User: What is the target, and where does the antibody sit on it?

Target: MQRDEQARLEAAEERGEARGEAIGRVRVLQSLAGVAESTIEDLRMRSSEELAAMEVALKRQLRERN

Starting Fv: VH: QVQLVQSGAEVKKPGSSVKVSCKASGGTIDDSYVSWVRQAPGQGLEWMGWIFPGADKINYAQKFQGRVIITADESSNTAYMELNSLKSEDTAVYYCAKNKEYDVRTNSNDGLYVLEIWGQGTMVTVSS VL: DIVLTQTPLSLPVSLGDQASISCRSSQSVVDSNGNTQLHWYLQKPGQSPKLLIYKVSNRASGVPDRFSGSGSGTDFTLKISRVEAEDLGVYFCSQTKSLDPLTFGAGTKLELK

Co-folded model of the target and the binder:
Amino acid sequence: MQRDEQARLEAAEERGEARGEAIGRVRVLQSLAGVAESTIEDLRMRSSEELAAMEVALKRQLRERN
Amino acid sequence: QVQLVQSGAEVKKPGSSVKVSCKASGGTIDDSYVSWVRQAPGQGLEWMGWIFPGADKINYAQKFQGRVIITADESSNTAYMELNSLKSEDTAVYYCAKNKEYDVRTNSNDGLYVLEIWGQGTMVTVSS
Amino acid sequence: DIVLTQTPLSLPVSLGDQASISCRSSQSVVDSNGNTQLHWYLQKPGQSPKLLIYKVSNRASGVPDRFSGSGSGTDFTLKISRVEAEDLGVYFCSQTKSLDPLTFGAGTKLELK
Repeated sequence: MQRDEQARLEAAEERGEARGEAIGRVRVLQSLAGVAESTIEDLRMRSSEELAAMEVALKRQLRERN
Repeated sequence: QVQLVQSGAEVKKPGSSVKVSCKASGGTIDDSYVSWVRQAPGQGLEWMGWIFPGADKINYAQKFQGRVIITADESSNTAYMELNSLKSEDTAVYYCAKNKEYDVRTNSNDGLYVLEIWGQGTMVTVSS
Repeated sequence: DIVLTQTPLSLPVSLGDQASISCRSSQSVVDSNGNTQLHWYLQKPGQSPKLLIYKVSNRASGVPDRFSGSGSGTDFTLKISRVEAEDLGVYFCSQTKSLDPLTFGAGTKLELK
């Protein structure tokens, strides 16, 4: 495998792991906030921008309510 | 009732840099995307990039890569746009704009990417 | 880049007229969630742009119901049922299906005859 192809594969793995972690965090935050949990399938369809916005908003709600 | 107030007009020489500030009030700068958009005199709107401070995300339009730096200072509730190596064609009004927030209650990203709140604009004139 | 083409570029009207502005995109603006990311802004003389309609047909807060948006795929329309003086200015369509970069139409100037 060429070095450039290896670097692209490693970058893709890191993005997949980061995305999976974001999905998990959002579901945990939804449960803690007492709102309806999105399905894993639904969150997999969301962009990384959407997941980031969901996480920030959920954390803010938890801070303000508690 | 979020408001964005930008720094005042600037006159710059070619080759110099400008840094425009955008201060939020009635809300925080870090809870959504903040975009920078410019408008040359008598022209349309051109998106330059955005920052989401609370998520540590930044994206630049390819046209401005290497010349634009977008930052935010959460403690002062202010976003900044710096444009380097100024040319006469950079003469424009520069706007900051804040996106709609994600709505937790409805689980809605309805309008997440729209520029809902705009600053008043900052005129930057680049001339010899 | 997704190119948005607005027609007409200038639209002279009398107050009370019906007005119609077109925006066509060079490719689909439907995102992976099925949302159509086509929006409209109004820039009144000497002011910053203001959000008017988002996701084709949703009116922003405080926007009168004489404004309506429609369309699908690549062909979109903004209509004003009865033009008032406060409606004069430049109308821009915008898309956020592609965020690299976001793009705007060139604008349609709504002005008195």

Expert: It is a DUF4351 domain-containing protein from an unclassified Rhodopirellula, possibly just one domain. The antibody sits mainly along a helix, from the acidic E49 and E50, past A53, M54 and A57, to R60 and Q61. Every structure and binding effect here is a computational prediction, not a measurement.

Numbering is sequential along each chain. Antibody residues are marked VH or VL, and the rest are the target's. Each trial is compared with the reference, the best design so far.

User: What do VH F52Y, Y102H, V104L and R105F together do to affinity?

Expert: They reduce predicted affinity. In the reference, VH F52, Y102 and V104 cover a largely nonpolar patch that includes A53, M54, V56, A57 and L58. The variant has no reliable placement, so the cause is unclear.

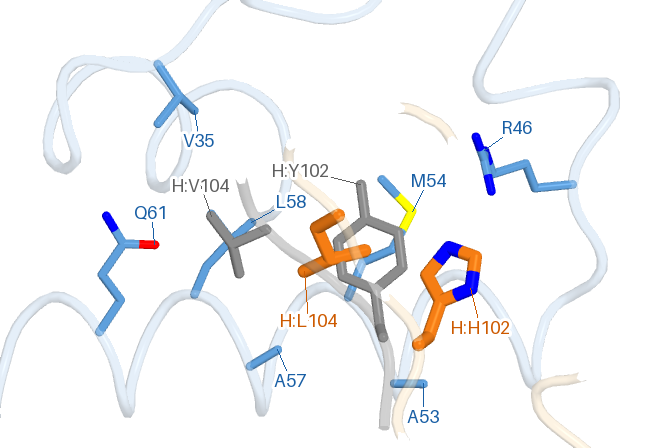
VH V104L and Y102H near target M54, A57 and L58, with old side chains gray, new ones orange and target residues blue. Each close-up shows one of several predicted models, with close polar atoms joined by dashes; some don't hold up in repeat predictions, and the text doesn't count them.

User: Should VH K57L count as a gain-of-binding variant?

Expert: No, predicted binding is about neutral. The lysine rests against A52 and the leucine only grazes it, suggesting that this contact matters little.

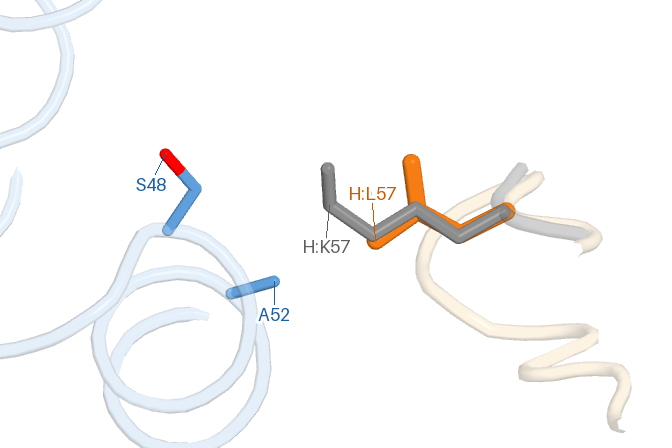
VH K57L beside target S48 and A52.

User: True or false: VH G54S with N109R would outperform the reference.

Expert: False, it is predicted to underperform. VH G54 skims V56, and VH N109 hydrogen-bonds to E50. Arginine might seem to suit that acid, but the model cannot place this variant with confidence.

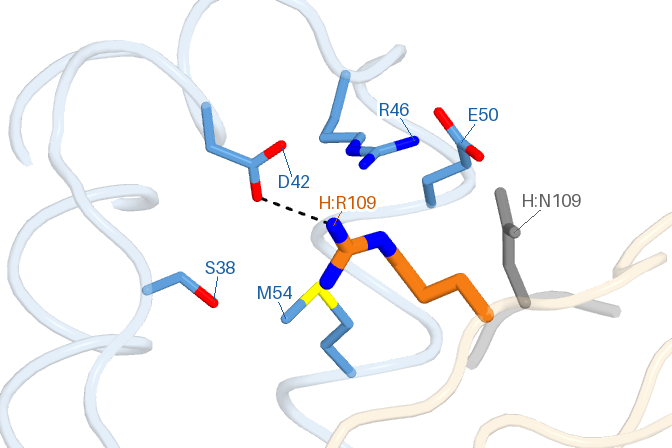
VH N109R with target R46, E50 and M54.

User: Tell me whether VH K57S gains or loses affinity.

Expert: Neither; predicted affinity is about unchanged. Serine gives up the A52 contact, and the bond from VH N109 to E50 disappears, while VH D31 adds packing on R60. The lysine again looks dispensable.

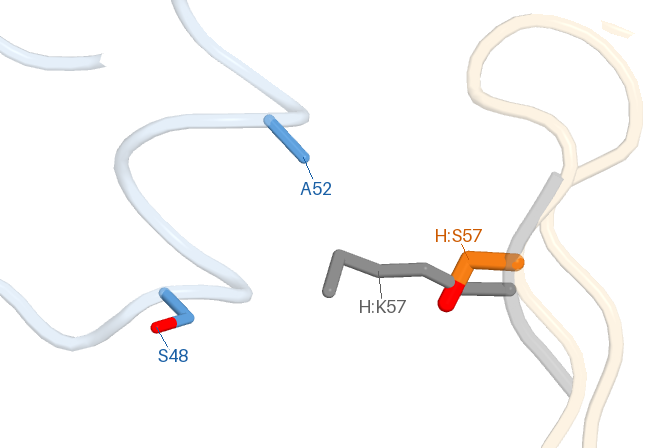
VH K57S near target S48 and A52.

User: How do VH V104F, R105A and Y113N with VL S32F affect affinity?

Expert: They lower it in the prediction. VH V104 had nestled among V35, A57, L58 and Q61, and VH Y113 had hydrogen-bonded to S47. Phenylalanine might crowd the valine's spot, but no dependable pose emerges to check this.

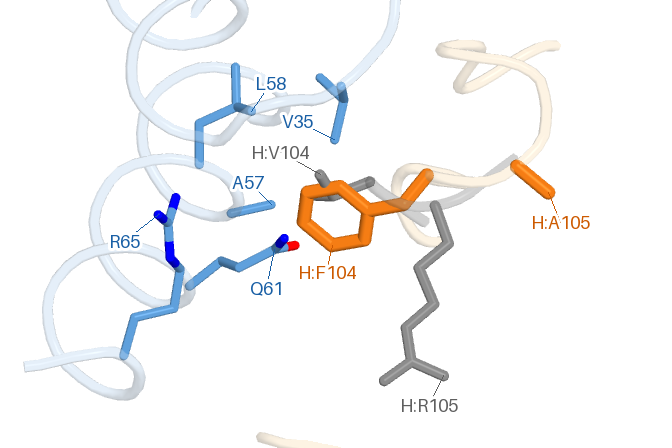
VH V104F and R105A near target V35, L58 and Q61.

User: Is VH N109I a gain-of-binding variant?

Expert: No, computed binding stays about level. Isoleucine keeps the packing on E50 and trades the hydrogen bond for nonpolar contact with M54, plausibly an even exchange.

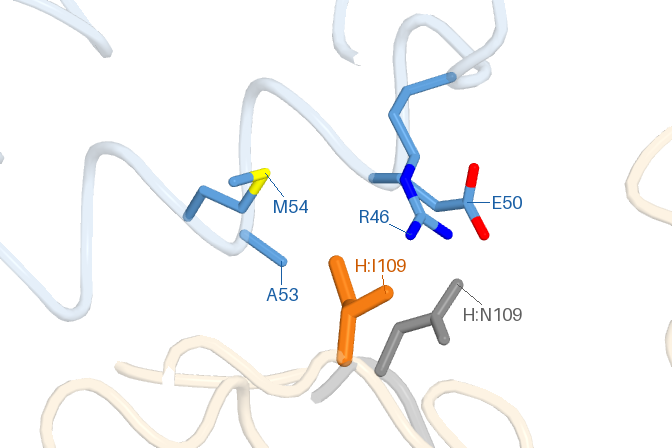
VH N109I with target E50 and M54.

User: True or false: VH Y33R would bind better than the reference.

Expert: True, it is predicted to do so by a wide margin, and it becomes the reference. The tyrosine lay against E49, whereas the arginine hardly reaches it, and VH F52 and A55 meet E49 instead. No salt bridge from the arginine appears, so the contacts leave this large gain unexplained.

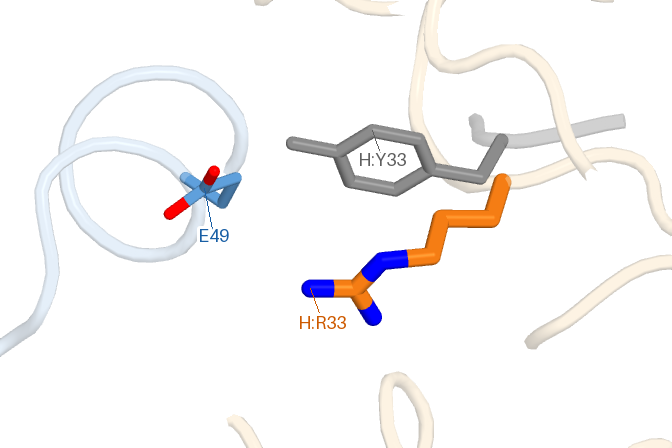
VH Y33R beside target E49.

User: Does VH D30S with N109F gain or lose affinity?

Expert: It gains predicted affinity, and both mutations carry forward. VH position 30 only brushes V56 either way. VH N109, by now hydrogen-bonded to R46, gives way to a ring lying across R46, E50 and M54. Broader packing is a plausible cause, though neither mutation is tested alone.

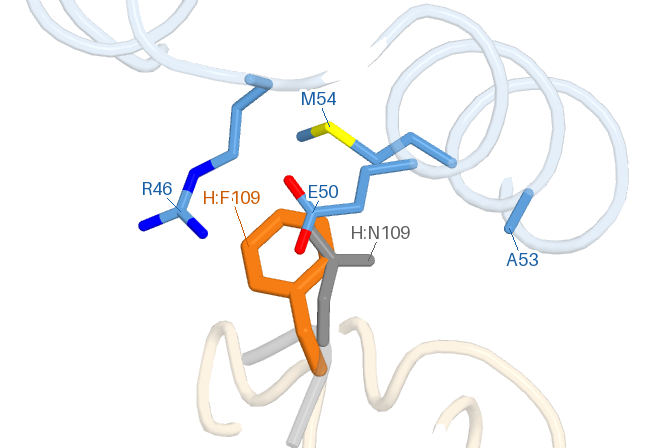
VH N109F with target R46, E50 and M54.

User: What do VH S30W, A55Y, Y102F and F109D do to affinity?

Expert: They sharply reduce predicted affinity, and the binding arrangement becomes uncertain. Aspartate replaces the ring that lay on E50 and M54, and could repel E50. Two small residues near V56 also become bulky, so blame cannot be assigned.

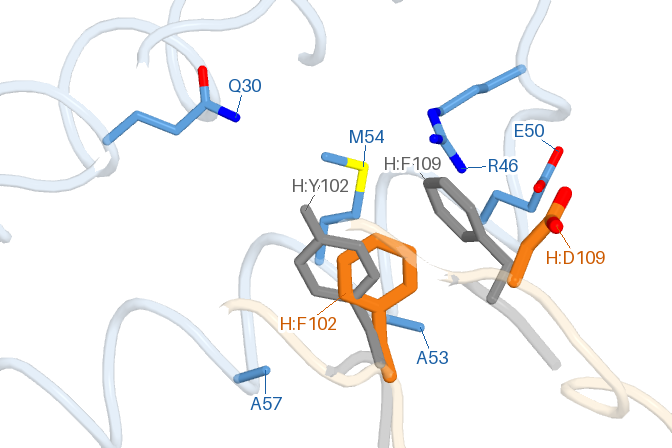
VH Y102F and F109D near target E50, M54 and A57.

User: Should VH A55V with E101Y count as gaining binding?

Expert: No, it loses much of its predicted binding. VH A55 only skirted the target, but VH E101 formed a salt bridge with R60, which tyrosine cannot do. That may be the cost, though the variant's pose is unreliable.

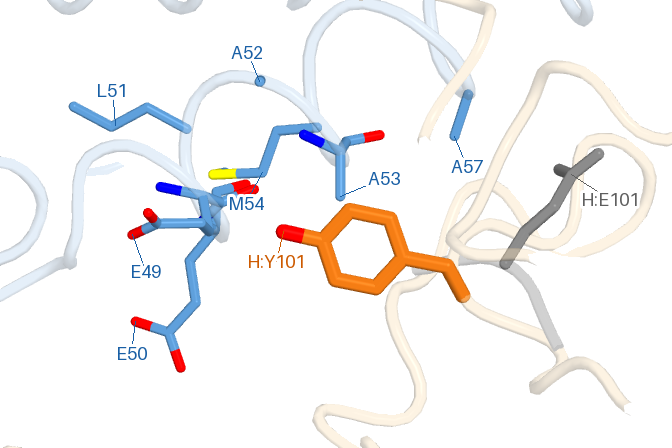
VH E101Y, with the variant laid onto the earlier design's pose, near target A53, M54 and A57.

User: True or false: VH S30D and F52L with VL T96Y and D100K would beat the reference.

Expert: False, the prediction has it falling short. VH L52 keeps V56 but contacts A52 in place of A53, and the salt bridge from VH E101 to R60 breaks. Either change could contribute. VH position 30 stays peripheral, and neither VL position holds a steady contact.

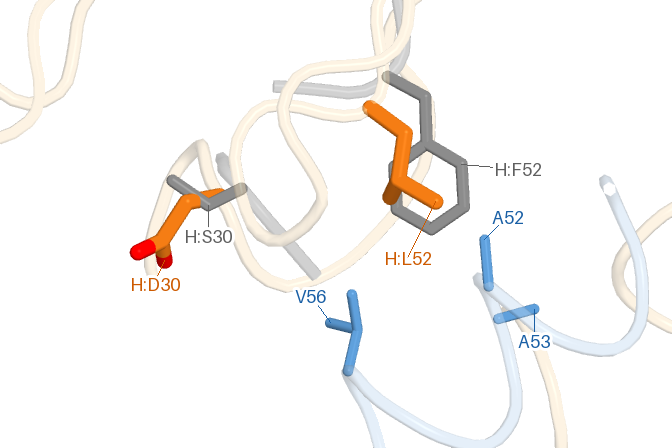
VH F52L and S30D near target A52, A53 and V56.

User: Tell me whether VH R33F with VL L102I gains or loses affinity.

Expert: Neither; modelled affinity hardly moves. The phenylalanine packs against E49, and VH K57 gains a salt bridge to it, while VL position 102 stays out of contact. A positive charge at VH position 33 therefore seems not to be essential.

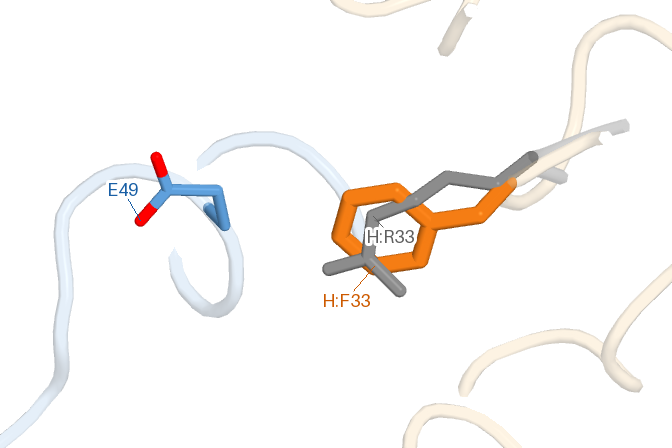
VH R33F beside target E49.

User: What is the effect on affinity of VH R33K and K100G with VL L99F and P101D?

Expert: They raise predicted affinity, and all four enter the reference. VL L99 had no stable contact in the preceding reference, but phenylalanine there reaches E49 and E50, and VL N33 regains a hydrogen bond to E50. The other three new residues make no lasting contact. Better coverage of the acidic pair may explain the gain, but no mutation is isolated.

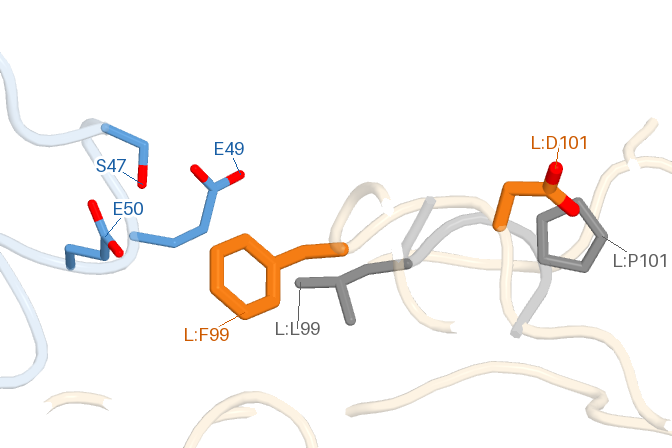
VL L99F and P101D near target S47, E49 and E50.

User: Is VH S30G, K57Y, Y102G and V104T a gain-of-binding combination?

Expert: No, computed binding drops steeply. VH Y57 keeps the lysine's contacts, but glycine removes the VH Y102 ring from A53, M54 and A57. VH T104 hydrogen-bonds to Q61 yet loses V35, and VH F109 leaves R46 and E50. Thinner cover on the nonpolar patch is a likely cause.

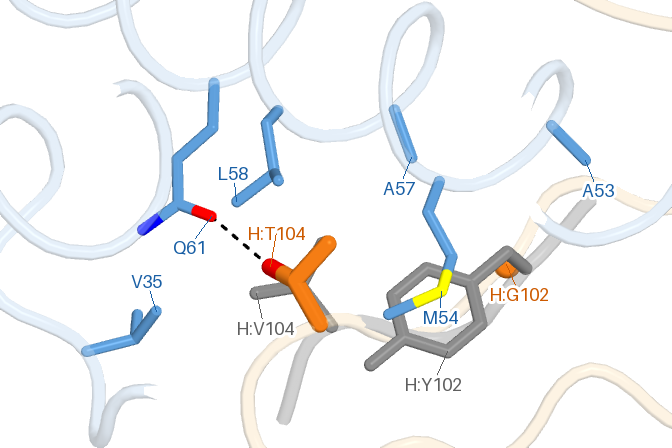
VH V104T and Y102G with target V35, M54, A57 and Q61.

User: True or false: VH Y102R with N107E would outperform the reference.

Expert: False, it is expected to bind far more weakly. Arginine touches the same A53, M54 and A57 as tyrosine, but its charge probably suits them poorly. VH E107 loses a faint contact with M54, and VH V104 comes away from V35 and L58.

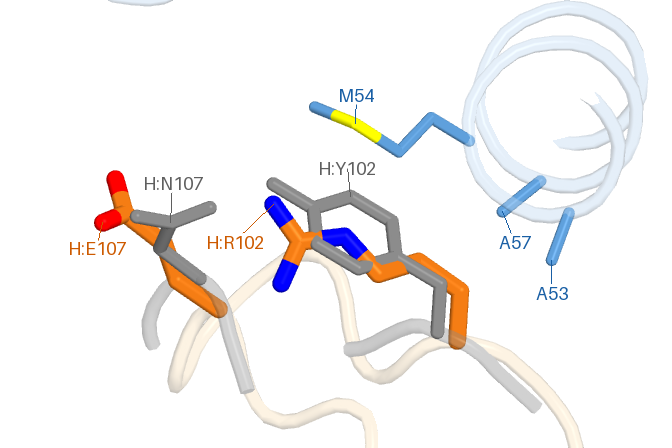
VH Y102R and N107E near target A53, M54 and A57.

User: Do VH D31G, Y102S and V104I with VL N33W gain or lose affinity?

Expert: They lose heavily in predicted affinity. Glycine removes the salt bridge from VH D31 to R60, VH S102 no longer reaches A57, and VL W33 swaps the E50 hydrogen bond for packing on M45, R46 and S47. VH I104 keeps valine's contacts and adds Q61, which apparently cannot offset the losses.

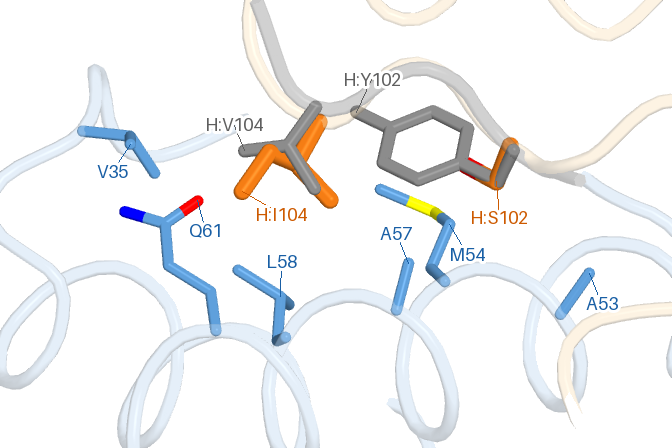
VH V104I and Y102S with target V35, M54, A57 and L58.

User: Which design is best overall?

Expert: The one carrying VH D30S, Y33K, K100G and N109F with VL L99F and P101D. Its predicted binding is far better than the start's, and its interface is modelled with confidence.

Final Fv: VH: QVQLVQSGAEVKKPGSSVKVSCKASGGTISDSKVSWVRQAPGQGLEWMGWIFPGADKINYAQKFQGRVIITADESSNTAYMELNSLKSEDTAVYYCAKNGEYDVRTNSFDGLYVLEIWGQGTMVTVSS VL: DIVLTQTPLSLPVSLGDQASISCRSSQSVVDSNGNTQLHWYLQKPGQSPKLLIYKVSNRASGVPDRFSGSGSGTDFTLKISRVEAEDLGVYFCSQTKSFDDLTFGAGTKLELK

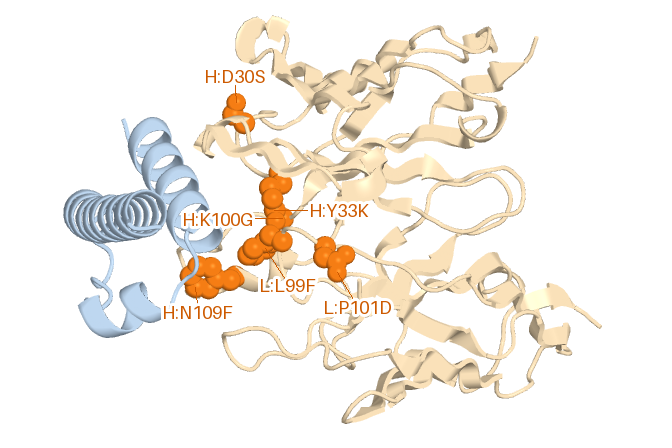
The whole final complex, with the target pale blue, the binder pale orange and side chains that differ from the start as orange spheres.

User: What does this target want from a binder?

Expert: The predictions favor aromatic and nonpolar cover along the helix: VH F52 on A53 and V56, VH Y102 on A53, M54 and A57, and the compact VH V104 on V35, A57 and L58. At one end, R60 pairs with the acids VH D31 and E101. At the other, E49 and E50 take packing from VH W50, F109 and L112 and VL F99, while VH Y113 and VL N33 hydrogen-bond to E50.

VH position 57 tolerates leucine or serine. At VH position 33, arginine is favored over the starting tyrosine, and designs with lysine or phenylalanine also do well.

The predictions argue against replacing VH Y102 or V104, putting a charge at VH position 109, or removing the acids facing R60. Those warnings all come from combined mutations, so each position's share remains uncertain.